# Designing a Minibinder for Ribosomal Protein bS20: Worked Problems

The target is bS20, a bacterial protein of the small ribosomal subunit. The sequence used here may be only one domain of it.

Target sequence: MPNTKSAKKRARQAEKRRIRNRSIRSYTKTMVKKVIKGVDEGIPREELEARIRDAVKAIDKAVSKGVYHRNEGARRKSRLMAYVNKHYKPGEEAA

The site lies on two helical stretches of the target, roughly Arg25 to Asp40 and Glu72 to Lys86, with a short loop around His69 between them. It is rich in Arg and Lys, but it also holds two acids, Asp40 and Glu72, and less polar residues such as Val32, Ile36, Leu80, Ala82 and Tyr83.

The binder is a helical minibinder of 79 residues. In the starting design, helix 3 and the loop after it present acids: Glu40 faces target Arg25, Glu43 faces Lys29, and Asp46 and Asp49 face Lys33. On helix 4, Arg52 pairs with target Asp40, Tyr59 and Leu60 supply packing, and Asn61 hydrogen-bonds to Arg76. Beyond it, Asp63 and Asp65 pair with Arg75 and Arg79.

Starting design: SRRRAEDMSADELRRAVRRVFADPEDGRYFRERLGDSAEEMLEAIDPEDDTRTILGIIYLNADDDDDYREFLDAVRRRV

Backbone model:
């Protein structure tokens, strides 16, 4: 019979990782979504760049904590910048 | 003749995305192609998100522009 004490320990550790990983994923999604909305709303470049820095930092933290594989983090950052480059209207163009 | 995705309401778009993943063939195909990003996409779309935000979420969870267009083609067929 498997050792139930060992199985209980593994279940507790898996639950802790699941909760932490969900929190990191949720924060990262929030930060990325702020960039998307800022691009769509045409916010000032300085504010958009601050949101991009926050999103990149969140993605990098998710990779560092093992929530995302390194390749996934790189892909998400690349796709984020592609979105910005494709859709953001520079403020100087309106002036 | 077919509506563009950006002309869909947010509710229509959200429902169409769910229908793509609920379809036995398309759902299996796109979960395989997108991997973990399929669940990321579904979890990222909130009820209050507008159409452009949902399209941005889809864009970010596709590996490249070809996968993005292929997924949107499937979405448009589920309107």
């Amino acid at each position: 019979m498997p050792n139930t004490k060992s199985a209980k320990k593994r279940a507790r550790q898996a639950e802790k990782r699941r909760i932490r990983n969900r929190s990191i994923r949720s924060y990262t999604k929030t930060m990325v979504k702020k960039v998307i909305k800022g691009v769509d709303e045409g916010i000032p470049r300085e504010e958009l760049e601050a949101r991009i820095r926050d999103a990149v930092k969140a993605i990098d933290k998710a990779v560092s904590k093992g929530v995302y594989h390194r390749n996934e983090g790189a892909r998400r950052k690349s796709r984020l910048m592609a979105y910005v480059n494709k859709h953001y209207k520079p403020g100087e163009e309106a002036a | 003749s077919r509506r563009r995705a950006e002309d869909m309401s947010a509710d229509e778009l959200r429902r169409a995305v769910r229908r793509v993943f609920a379809d036995p063939e398309d759902g299996r195909y796109f979960r395989e192609r997108l991997g973990d990003s399929a669940e990321e996409m579904l979890e990222a779309i909130d009820p209050e998100d507008d159409t452009r935000t949902i399209l941005g979420i889809i864009y970010l969870n596709a590996d490249d522009d070809d996968d993005y267009r292929e997924f949107l083609d499937a979405v448009r067929r589920r309107v």

Every structure and every binding outcome below is computed; nothing has been measured. The reference is the best design so far, at first the starting design, and each mutant is compared with it.

## 1. Mutant D63W, D65Q

Problem: Asp63 sits in the loop after helix 4, and Asp65 sits at the start of helix 5. D63W swaps an acid for a large aromatic, and D65Q swaps one for a neutral amide. How does the pair affect predicted binding?

Solution: The pair is predicted to be harmful, so the starting design remains the reference. Asp63 forms a salt bridge with target Arg75, whereas Trp63 only packs on that residue. Asp65 forms a salt bridge with Arg79, whereas Gln65 makes only slight contact with Arg79 and Lys86. A likely reason is that two negative charges facing arginines are lost at once, though the mutant cannot say which matters more.

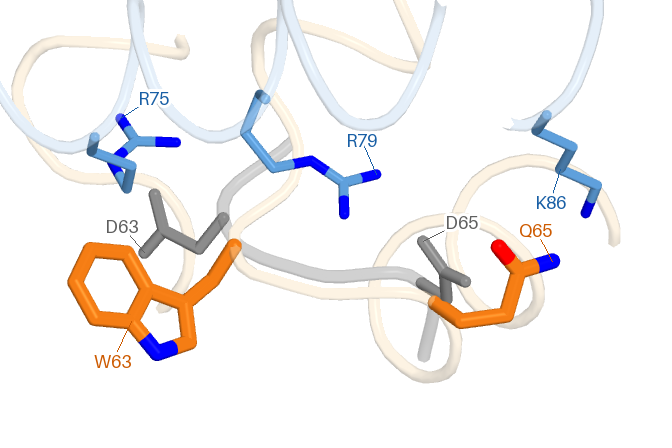
Close-up of D63W and D65Q with target Arg75, Arg79 and Lys86; the old side chains are gray, the new ones orange and the target's residues blue. The close-ups each come from a single predicted structure, whose polar contacts are dashed; the text counts only contacts that most of the models share.

## 2. Mutant E40D, N61F

Problem: Residue 40 is on helix 3 and residue 61 is near the end of helix 4. E40D keeps the acid but shortens it, while N61F replaces a polar side chain with an aromatic one. Is the mutant better or worse?

Solution: It is a better predicted binder and becomes the reference, carrying Asp40 and Phe61 forward. Glu40 pairs with target Arg25; Asp40 keeps that salt bridge and adds one with Arg76, although it also lies near the like charge of Glu72. Asn61 hydrogen-bonds to Arg76, and Phe61 packs on it instead. Elsewhere, Leu60 gives up its backbone hydrogen bond to Arg75 and its packing on Ile36. The added salt bridge may help, but the two mutations are not separated.

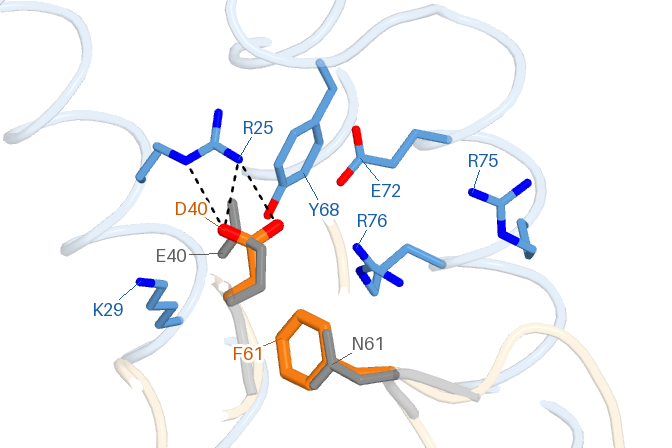
Close-up of E40D and N61F with target Arg25, Lys29, Tyr68, Glu72, Arg75 and Arg76.

## 3. Mutant Y59Q, F61I

Problem: Both residues are on helix 4. Y59Q exchanges an aromatic for a polar amide, and F61I exchanges an aromatic for a branched aliphatic. What happens when both rings go?

Solution: The mutant is predicted to be strongly harmful, and the reference stands. In the reference, Tyr59 packs on target Arg79, Ala82 and Tyr83 and makes a backbone hydrogen bond to Arg79, while Phe61 packs on Arg76. For the mutant, the modelling does not settle on a trustworthy placement, so there are no new contacts to compare. Losing the ring at residue 59 is a plausible cause, but F61I may share the blame.

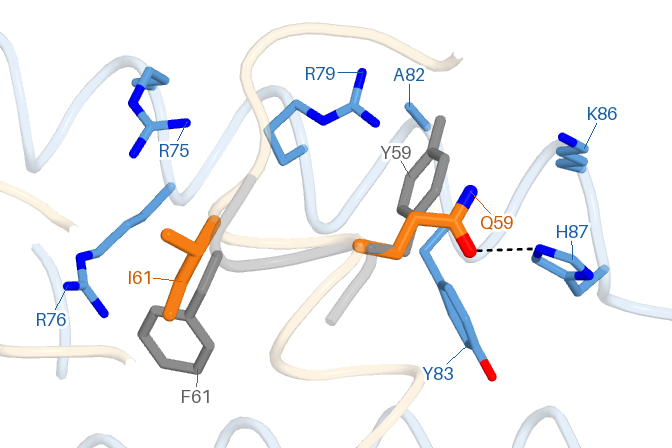
Close-up of Y59Q and F61I with target Arg75, Arg76, Arg79, Ala82, Tyr83, Lys86 and His87.

## 4. Mutant I57V, D63E

Problem: Ile57 is on helix 4 and Asp63 is in the loop that follows. Both mutations are conservative: I57V trims an aliphatic side chain, and D63E lengthens an acid. Do such small changes register?

Solution: They are predicted to be harmless, with no clear gain either, so the reference is kept. Val57 packs on target Lys33 just as Ile57 does. Glu63 preserves both the packing on Arg75 and the salt bridge with it. The unchanged chemistry, aliphatic for aliphatic and acid for acid, probably explains the level result.

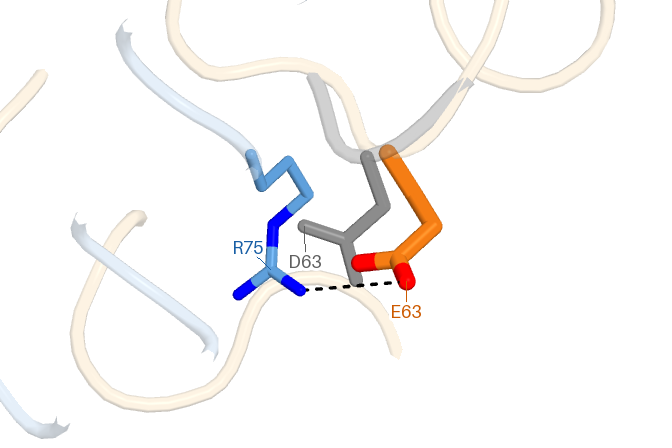
Close-up of D63E with target Arg75.

## 5. Mutant S37Q, Y68E

Problem: Ser37 is on helix 3 and Tyr68 is on helix 5. S37Q installs a longer polar side chain, and Y68E puts an acid where there was an aromatic. Does the binder profit?

Solution: No, this is a poorer predicted binder, and the reference does not change. Ser37 hydrogen-bonds to target Arg76, while Gln37 packs on Glu72 and Arg76 without that bond. Tyr68 makes only slight contact with Arg79, and Glu68 gains a salt bridge there. Leu60 also shifts, picking up Ile36 but losing Val32 and Arg76. The bulk of Gln37 may disturb the helix 3 contact, but the listed contacts do not fully explain why a new salt bridge fails to compensate.

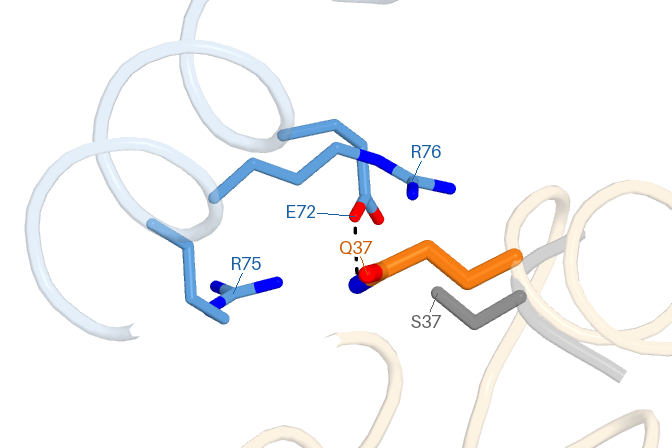
Close-up of S37Q with target Glu72, Arg75 and Arg76.

## 6. Mutant Y59L, A62V, D63P

Problem: Residue 59 is on helix 4, and residues 62 and 63 are in the next loop. Y59L replaces an aromatic with an aliphatic, A62V adds a little bulk, and D63P exchanges an acid for proline. What is the combined effect?

Solution: The combination is predicted to be severely harmful, so none of it is carried forward. Leu59 keeps the backbone hydrogen bond to target Arg79 and the packing on Arg79 and Tyr83, but loses Ala82. Val62 retains its backbone hydrogen bond to Arg79. Pro63 still packs on Arg75 and gains a backbone hydrogen bond to Arg79, at the cost of the salt bridge with Arg75. The missing ring at residue 59 is a reasonable suspect, yet the contact changes look modest for so large a drop.

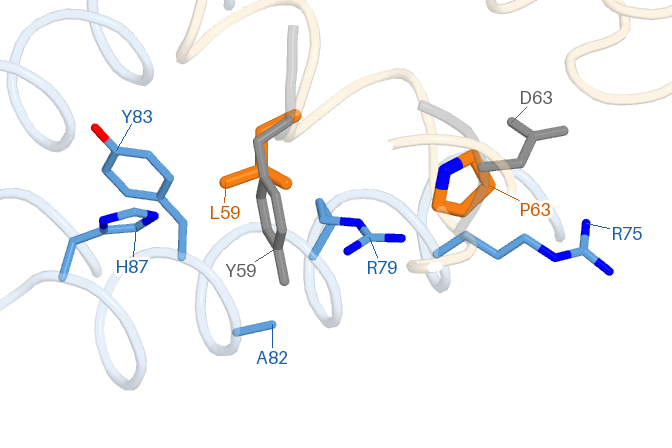
Close-up of Y59L and D63P with target Arg75, Arg79, Ala82, Tyr83 and His87.

## 7. Mutant Y59F, L60I

Problem: These neighbours sit on helix 4. Y59F removes a hydroxyl but keeps the ring, and L60I rearranges an aliphatic side chain without changing its size much. Which way does the prediction move?

Solution: The mutant is predicted to be helpful and becomes the reference, now with Phe59 and Ile60. Phe59 keeps every contact Tyr59 makes, with target Arg79, Ala82 and Tyr83, and also packs on Lys86. Ile60 holds on to Val32, Arg76, Arg79 and Leu80 and adds Ile36 and Tyr83. Broader nonpolar packing is the likely reason, with credit shared between the two mutations.

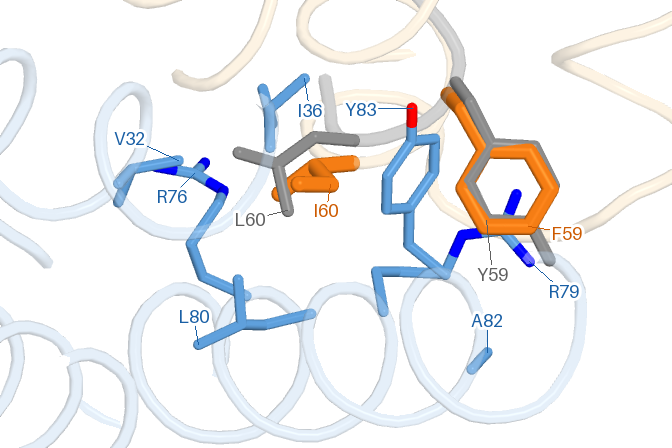
Close-up of Y59F and L60I with target Val32, Ile36, Arg76, Arg79, Leu80, Ala82 and Tyr83.

## 8. Mutant E43W, D49Q, F61Y

Problem: Glu43 is on helix 3, Asp49 is in the loop before helix 4, and Phe61 is on helix 4. E43W and D49Q remove acids, while F61Y adds a hydroxyl to a ring. Is this trade worthwhile?

Solution: It is predicted to be harmful, and the reference stays in place. Glu43 has a salt bridge with target Arg25 and a backbone hydrogen bond to Lys29; Trp43 merely packs on Lys29. Asp49 packs on and pairs with Lys33, but Gln49 makes only faint contact with Lys33 and Lys37. Tyr61 packs on Arg76 as Phe61 does. Losing Glu43's negative charge beside basic residues probably contributes.

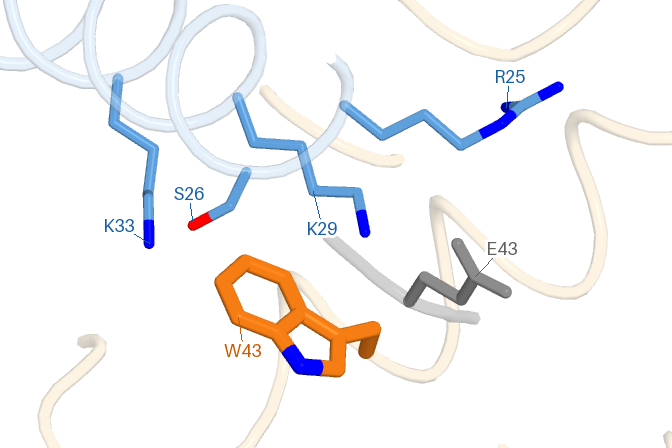
Close-up of E43W with target Arg25, Ser26, Lys29 and Lys33.

## 9. Mutant D46Y, D64A

Problem: Both residues are in loops, Asp46 before helix 4 and Asp64 after it. Each mutation removes an acid, one for an aromatic and one for a small nonpolar residue. How much does that cost?

Solution: Nothing clear: the mutant is predicted to be roughly neutral, and the reference is retained. Asp46 forms salt bridges with target Lys29 and Lys33, while Tyr46 only grazes Lys33. Residue 64 touches Arg79 slightly in either form. Ala62 loses its backbone hydrogen bond to Arg79, but Asp49 gains a salt bridge with Lys37. That new charge pair may offset part of the loss.

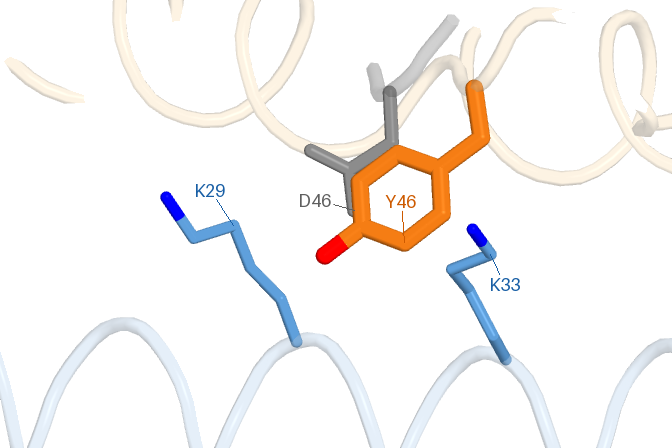
Close-up of D46Y with target Lys29 and Lys33.

## 10. Mutant T53Y, D63A

Problem: Thr53 is on helix 4 and Asp63 is in the loop after it. T53Y greatly enlarges a small side chain, and D63A cuts an acid back to a methyl group. What is the result?

Solution: This mutant is a poorer predicted binder, and the reference is unchanged. Thr53 packs on target Lys33, whereas Tyr53 packs on Ile36 instead. Asp63 packs on Arg75 and forms a salt bridge with it; Ala63 makes only marginal contact with Arg75 and Arg79. The backbone hydrogen bond from Ala62 to Arg79 also disappears. Ala63 is probably too small to replace what Asp63 does, though T53Y may contribute.

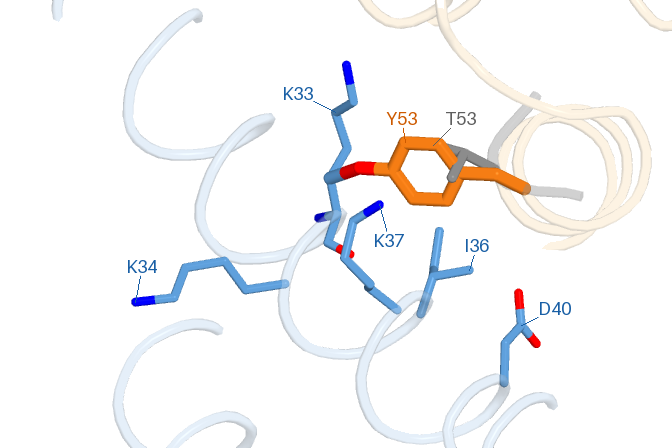
Close-up of T53Y with target Lys33, Lys34, Ile36, Lys37 and Asp40.

## 11. Mutant D49N, F61L

Problem: Asp49 is in the loop before helix 4, and Phe61 is near that helix's end. D49N removes a charge while keeping a similar size, and F61L replaces a ring with an aliphatic side chain. Does either loss show?

Solution: The mutant is predicted to perform about as well as the reference, which is kept. Asn49 hydrogen-bonds to target Lys33 in place of Asp49's salt bridge and packing. Leu61 loses the packing on Arg76 but makes a backbone hydrogen bond to Arg75. Around them, Asp46 and Ala44 lose their bonds to Lys33, while Glu48 gains a salt bridge with it. The negative charge arriving from Glu48 may help balance the account.

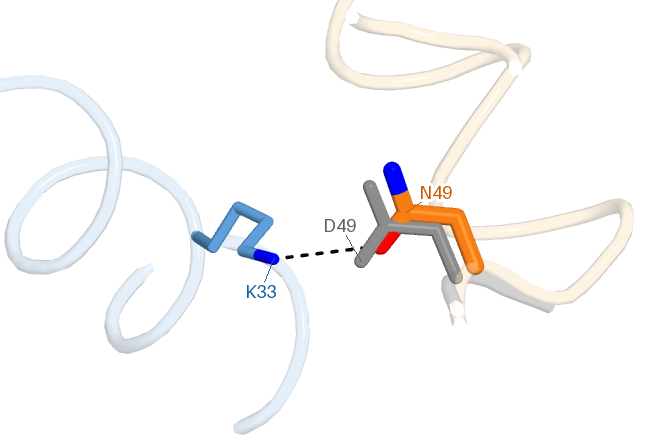
Close-up of D49N with target Lys33.

## 12. Mutant D40Y, A62S, D63P

Problem: Residue 40 is on helix 3; residues 62 and 63 are in the loop after helix 4. D40Y turns an acid into a large aromatic, A62S adds a hydroxyl, and D63P replaces an acid with proline. Do these changes pay off?

Solution: They are predicted to be helpful together, and the reference now carries Tyr40, Ser62 and Pro63. Asp40 pairs with target Arg25 but sits near the like charge of Glu72. Tyr40 packs on Arg25, Tyr68 and Glu72, and its side chain hydrogen-bonds to the backbone of Val67. Ser62 keeps the backbone hydrogen bond to Arg79, and Pro63 keeps the packing on Arg75 without the salt bridge. Glu43 also packs on Arg25. Tyr40's larger surface and relief from repulsion are the likeliest reasons, though the three mutations are not isolated.

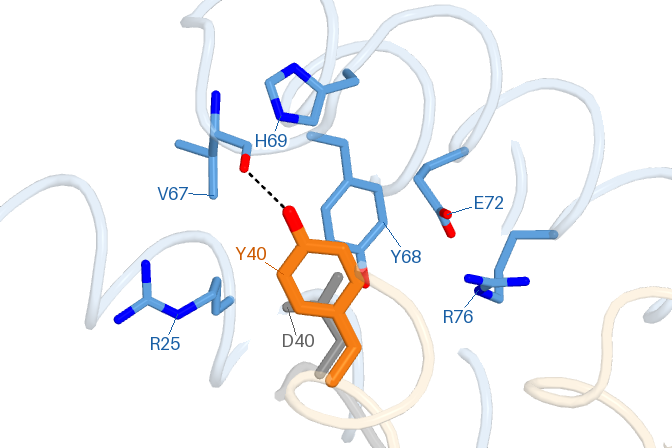
Close-up of D40Y with target Arg25, Val67, Tyr68, His69, Glu72 and Arg76.

## 13. Mutant D49I, R52L

Problem: Asp49 is in the loop before helix 4 and Arg52 is at that helix's start. D49I and R52L both turn a charged side chain into an aliphatic one. Can packing stand in for charge?

Solution: Apparently not, as the mutant is predicted to be greatly harmful and the reference holds. Ile49 still packs on target Lys33 but loses the salt bridge. Leu52 still packs on the target's Asp40, again without the salt bridge Arg52 makes. Glu43 also stops packing on Arg25. Neutral side chains cannot pair with these charges, which probably accounts for much of the drop.

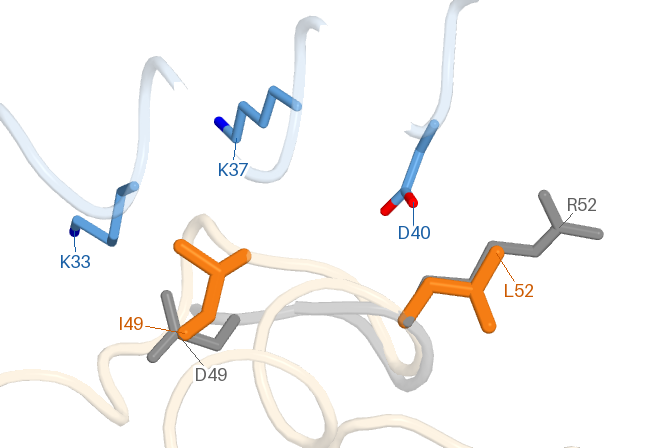
Close-up of R52L and D49I with target Lys33, Lys37 and Asp40.

## 14. Mutant E43Q, A44M, F59T

Problem: Residues 43 and 44 are on helix 3, and residue 59 is on helix 4. E43Q neutralises an acid, A44M lengthens a small side chain, and F59T replaces a ring with a small polar group. What is the net effect?

Solution: The net effect is predicted to be harmful, so the reference survives. Gln43 keeps the backbone hydrogen bond to target Lys29 but loses the packing and salt bridge with Arg25. Met44 widens its packing from Lys29 to Val32 and Lys33 as well. Thr59 keeps the backbone hydrogen bond to Arg79 but packs only on Tyr83, losing Arg79, Ala82 and Lys86. The lost charge and lost ring probably outweigh Met44's extra packing.

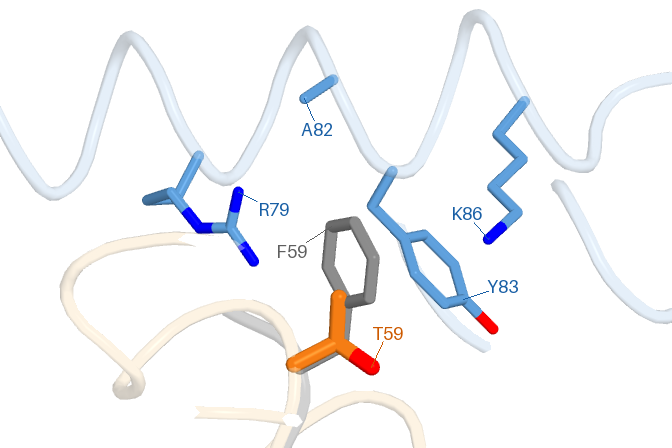
Close-up of F59T with target Arg79, Ala82, Tyr83 and Lys86.

## 15. Mutant D36E, D65L

Problem: Asp36 is on helix 3 and Asp65 is on helix 5. D36E lengthens an acid, and D65L replaces one with an aliphatic side chain. Does the reference change?

Solution: It does not, because the mutant is predicted to be about equal. Glu36 keeps the hydrogen bond to target His69 and the packing on Glu72, and adds packing on His69, but its charge lies close to that of Glu72. Leu65 gives up the salt bridge with Arg79 for slight contact. The extra packing at His69 may compensate, though the contacts do not settle the matter.

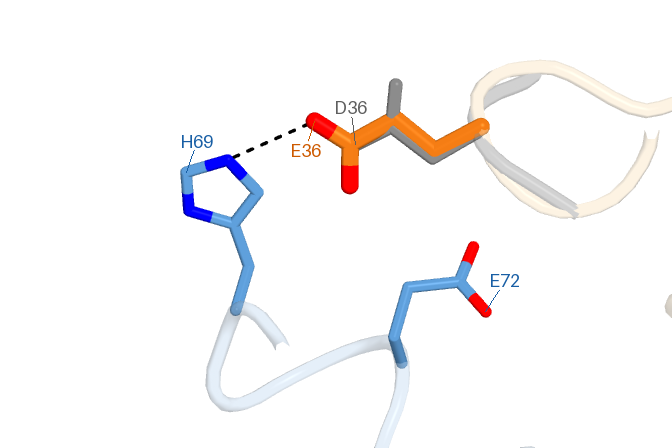
Close-up of D36E with target His69 and Glu72.

## 16. Mutant Y40D, E43L

Problem: Both residues are on helix 3. Y40D restores an acid in place of the aromatic, and E43L replaces an acid with an aliphatic side chain. What does the prediction say?

Solution: The mutant is a poorer predicted binder, leaving the reference as it was. Asp40 regains a salt bridge with target Arg25 but loses Tyr40's packing on Arg25, Tyr68 and Glu72 and the hydrogen bond to Val67's backbone. Leu43 drops the salt bridge and backbone hydrogen bond of Glu43, keeping only light contact with Lys29. Ser37 loses its hydrogen bond to Glu72. Reduced packing at 40 and lost charge at 43 both plausibly contribute.

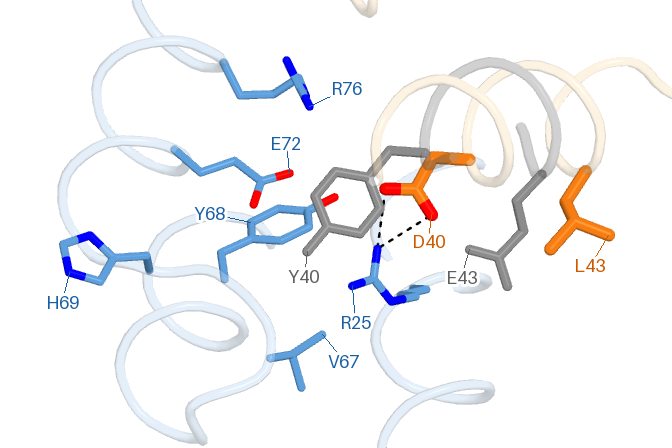
Close-up of Y40D and E43L with target Arg25, Val67, Tyr68, His69, Glu72 and Arg76.

## 17. Mutant F59D, D64S

Problem: Phe59 is on helix 4 and Asp64 is in the loop after it. F59D puts an acid in place of a ring, close to a basic stretch, while D64S removes an acid. Can charge replace the aromatic?

Solution: The swap is predicted to be harmful, and the reference remains. Asp59 keeps the backbone hydrogen bond to target Arg79 and adds a salt bridge with it, but all of Phe59's packing on Arg79, Ala82, Tyr83 and Lys86 is gone. Ser64 touches Arg79 as slightly as Asp64 does. Tyr40 also loses its hydrogen bond to Val67's backbone. One salt bridge probably does not repay the lost nonpolar contact.

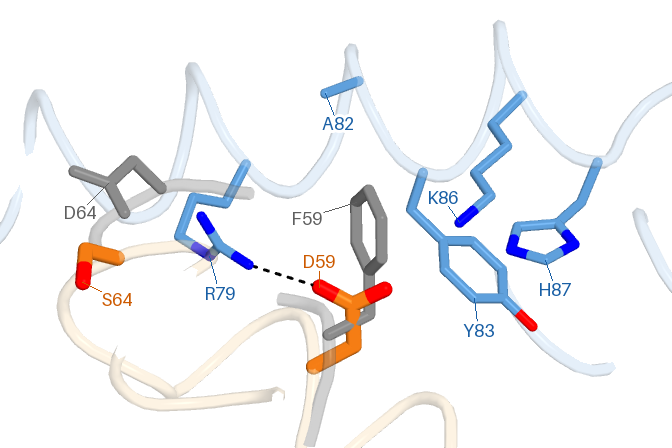
Close-up of F59D and D64S with target Arg79, Ala82, Tyr83, Lys86 and His87.

## The best design

The overall best is the mutant from problem 12, which combines E40Y, Y59F, L60I, N61F, A62S and D63P relative to the start. It is predicted to bind far better than the starting design.

Final design: SRRRAEDMSADELRRAVRRVFADPEDGRYFRERLGDSAEYMLEAIDPEDDTRTILGIIFIFSPDDDDYREFLDAVRRRV

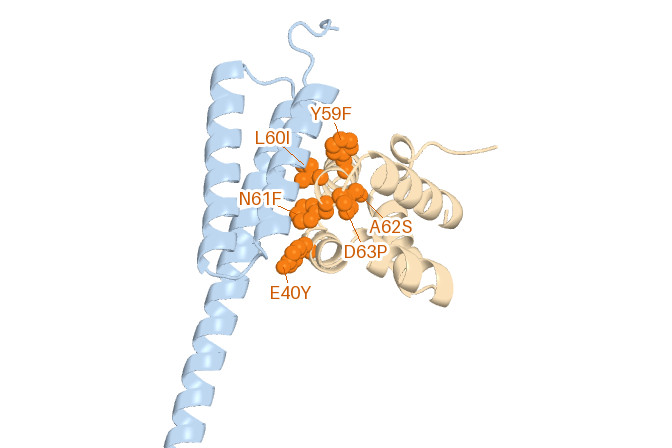
The whole final complex, with the target pale blue, the binder pale orange and the side chains that differ from the start shown as orange spheres.

## What this target wants from a binder

The predictions favor an aromatic at residue 59, best as Phe, against target Arg79, Ala82, Tyr83 and Lys86. Gln, Leu, Thr and Asp all fare worse there, though always alongside other mutations. Ile60 beside it reaches the nonpolar patch around Val32, Ile36 and Leu80, but its benefit is not separated from that of Phe59. Tyr at residue 40 suits the mixed surface of Arg25, Tyr68 and Glu72, again with shared credit.

Charge matters around this packing. Glu43 looks worth keeping near Arg25 and Lys29, since Trp, Gln and Leu each appear in poorer mutants. Arg52 matches the target's Asp40, and its loss coincides with a large drop. Asp49 suits Lys33, yet Asn is tolerated in one combination. Asp46 and Asp65 seem more replaceable, and residue 63 accepts Asp, Glu or, in the best design, Pro.

What the predictions advise against is trading the ring at 59 for a polar, charged or aliphatic side chain, or stripping charges from 43 and 52. A new salt bridge is no guarantee of improvement, as Y68E and F59D show in their combinations. Because most mutations came in company, these remain leads to test singly.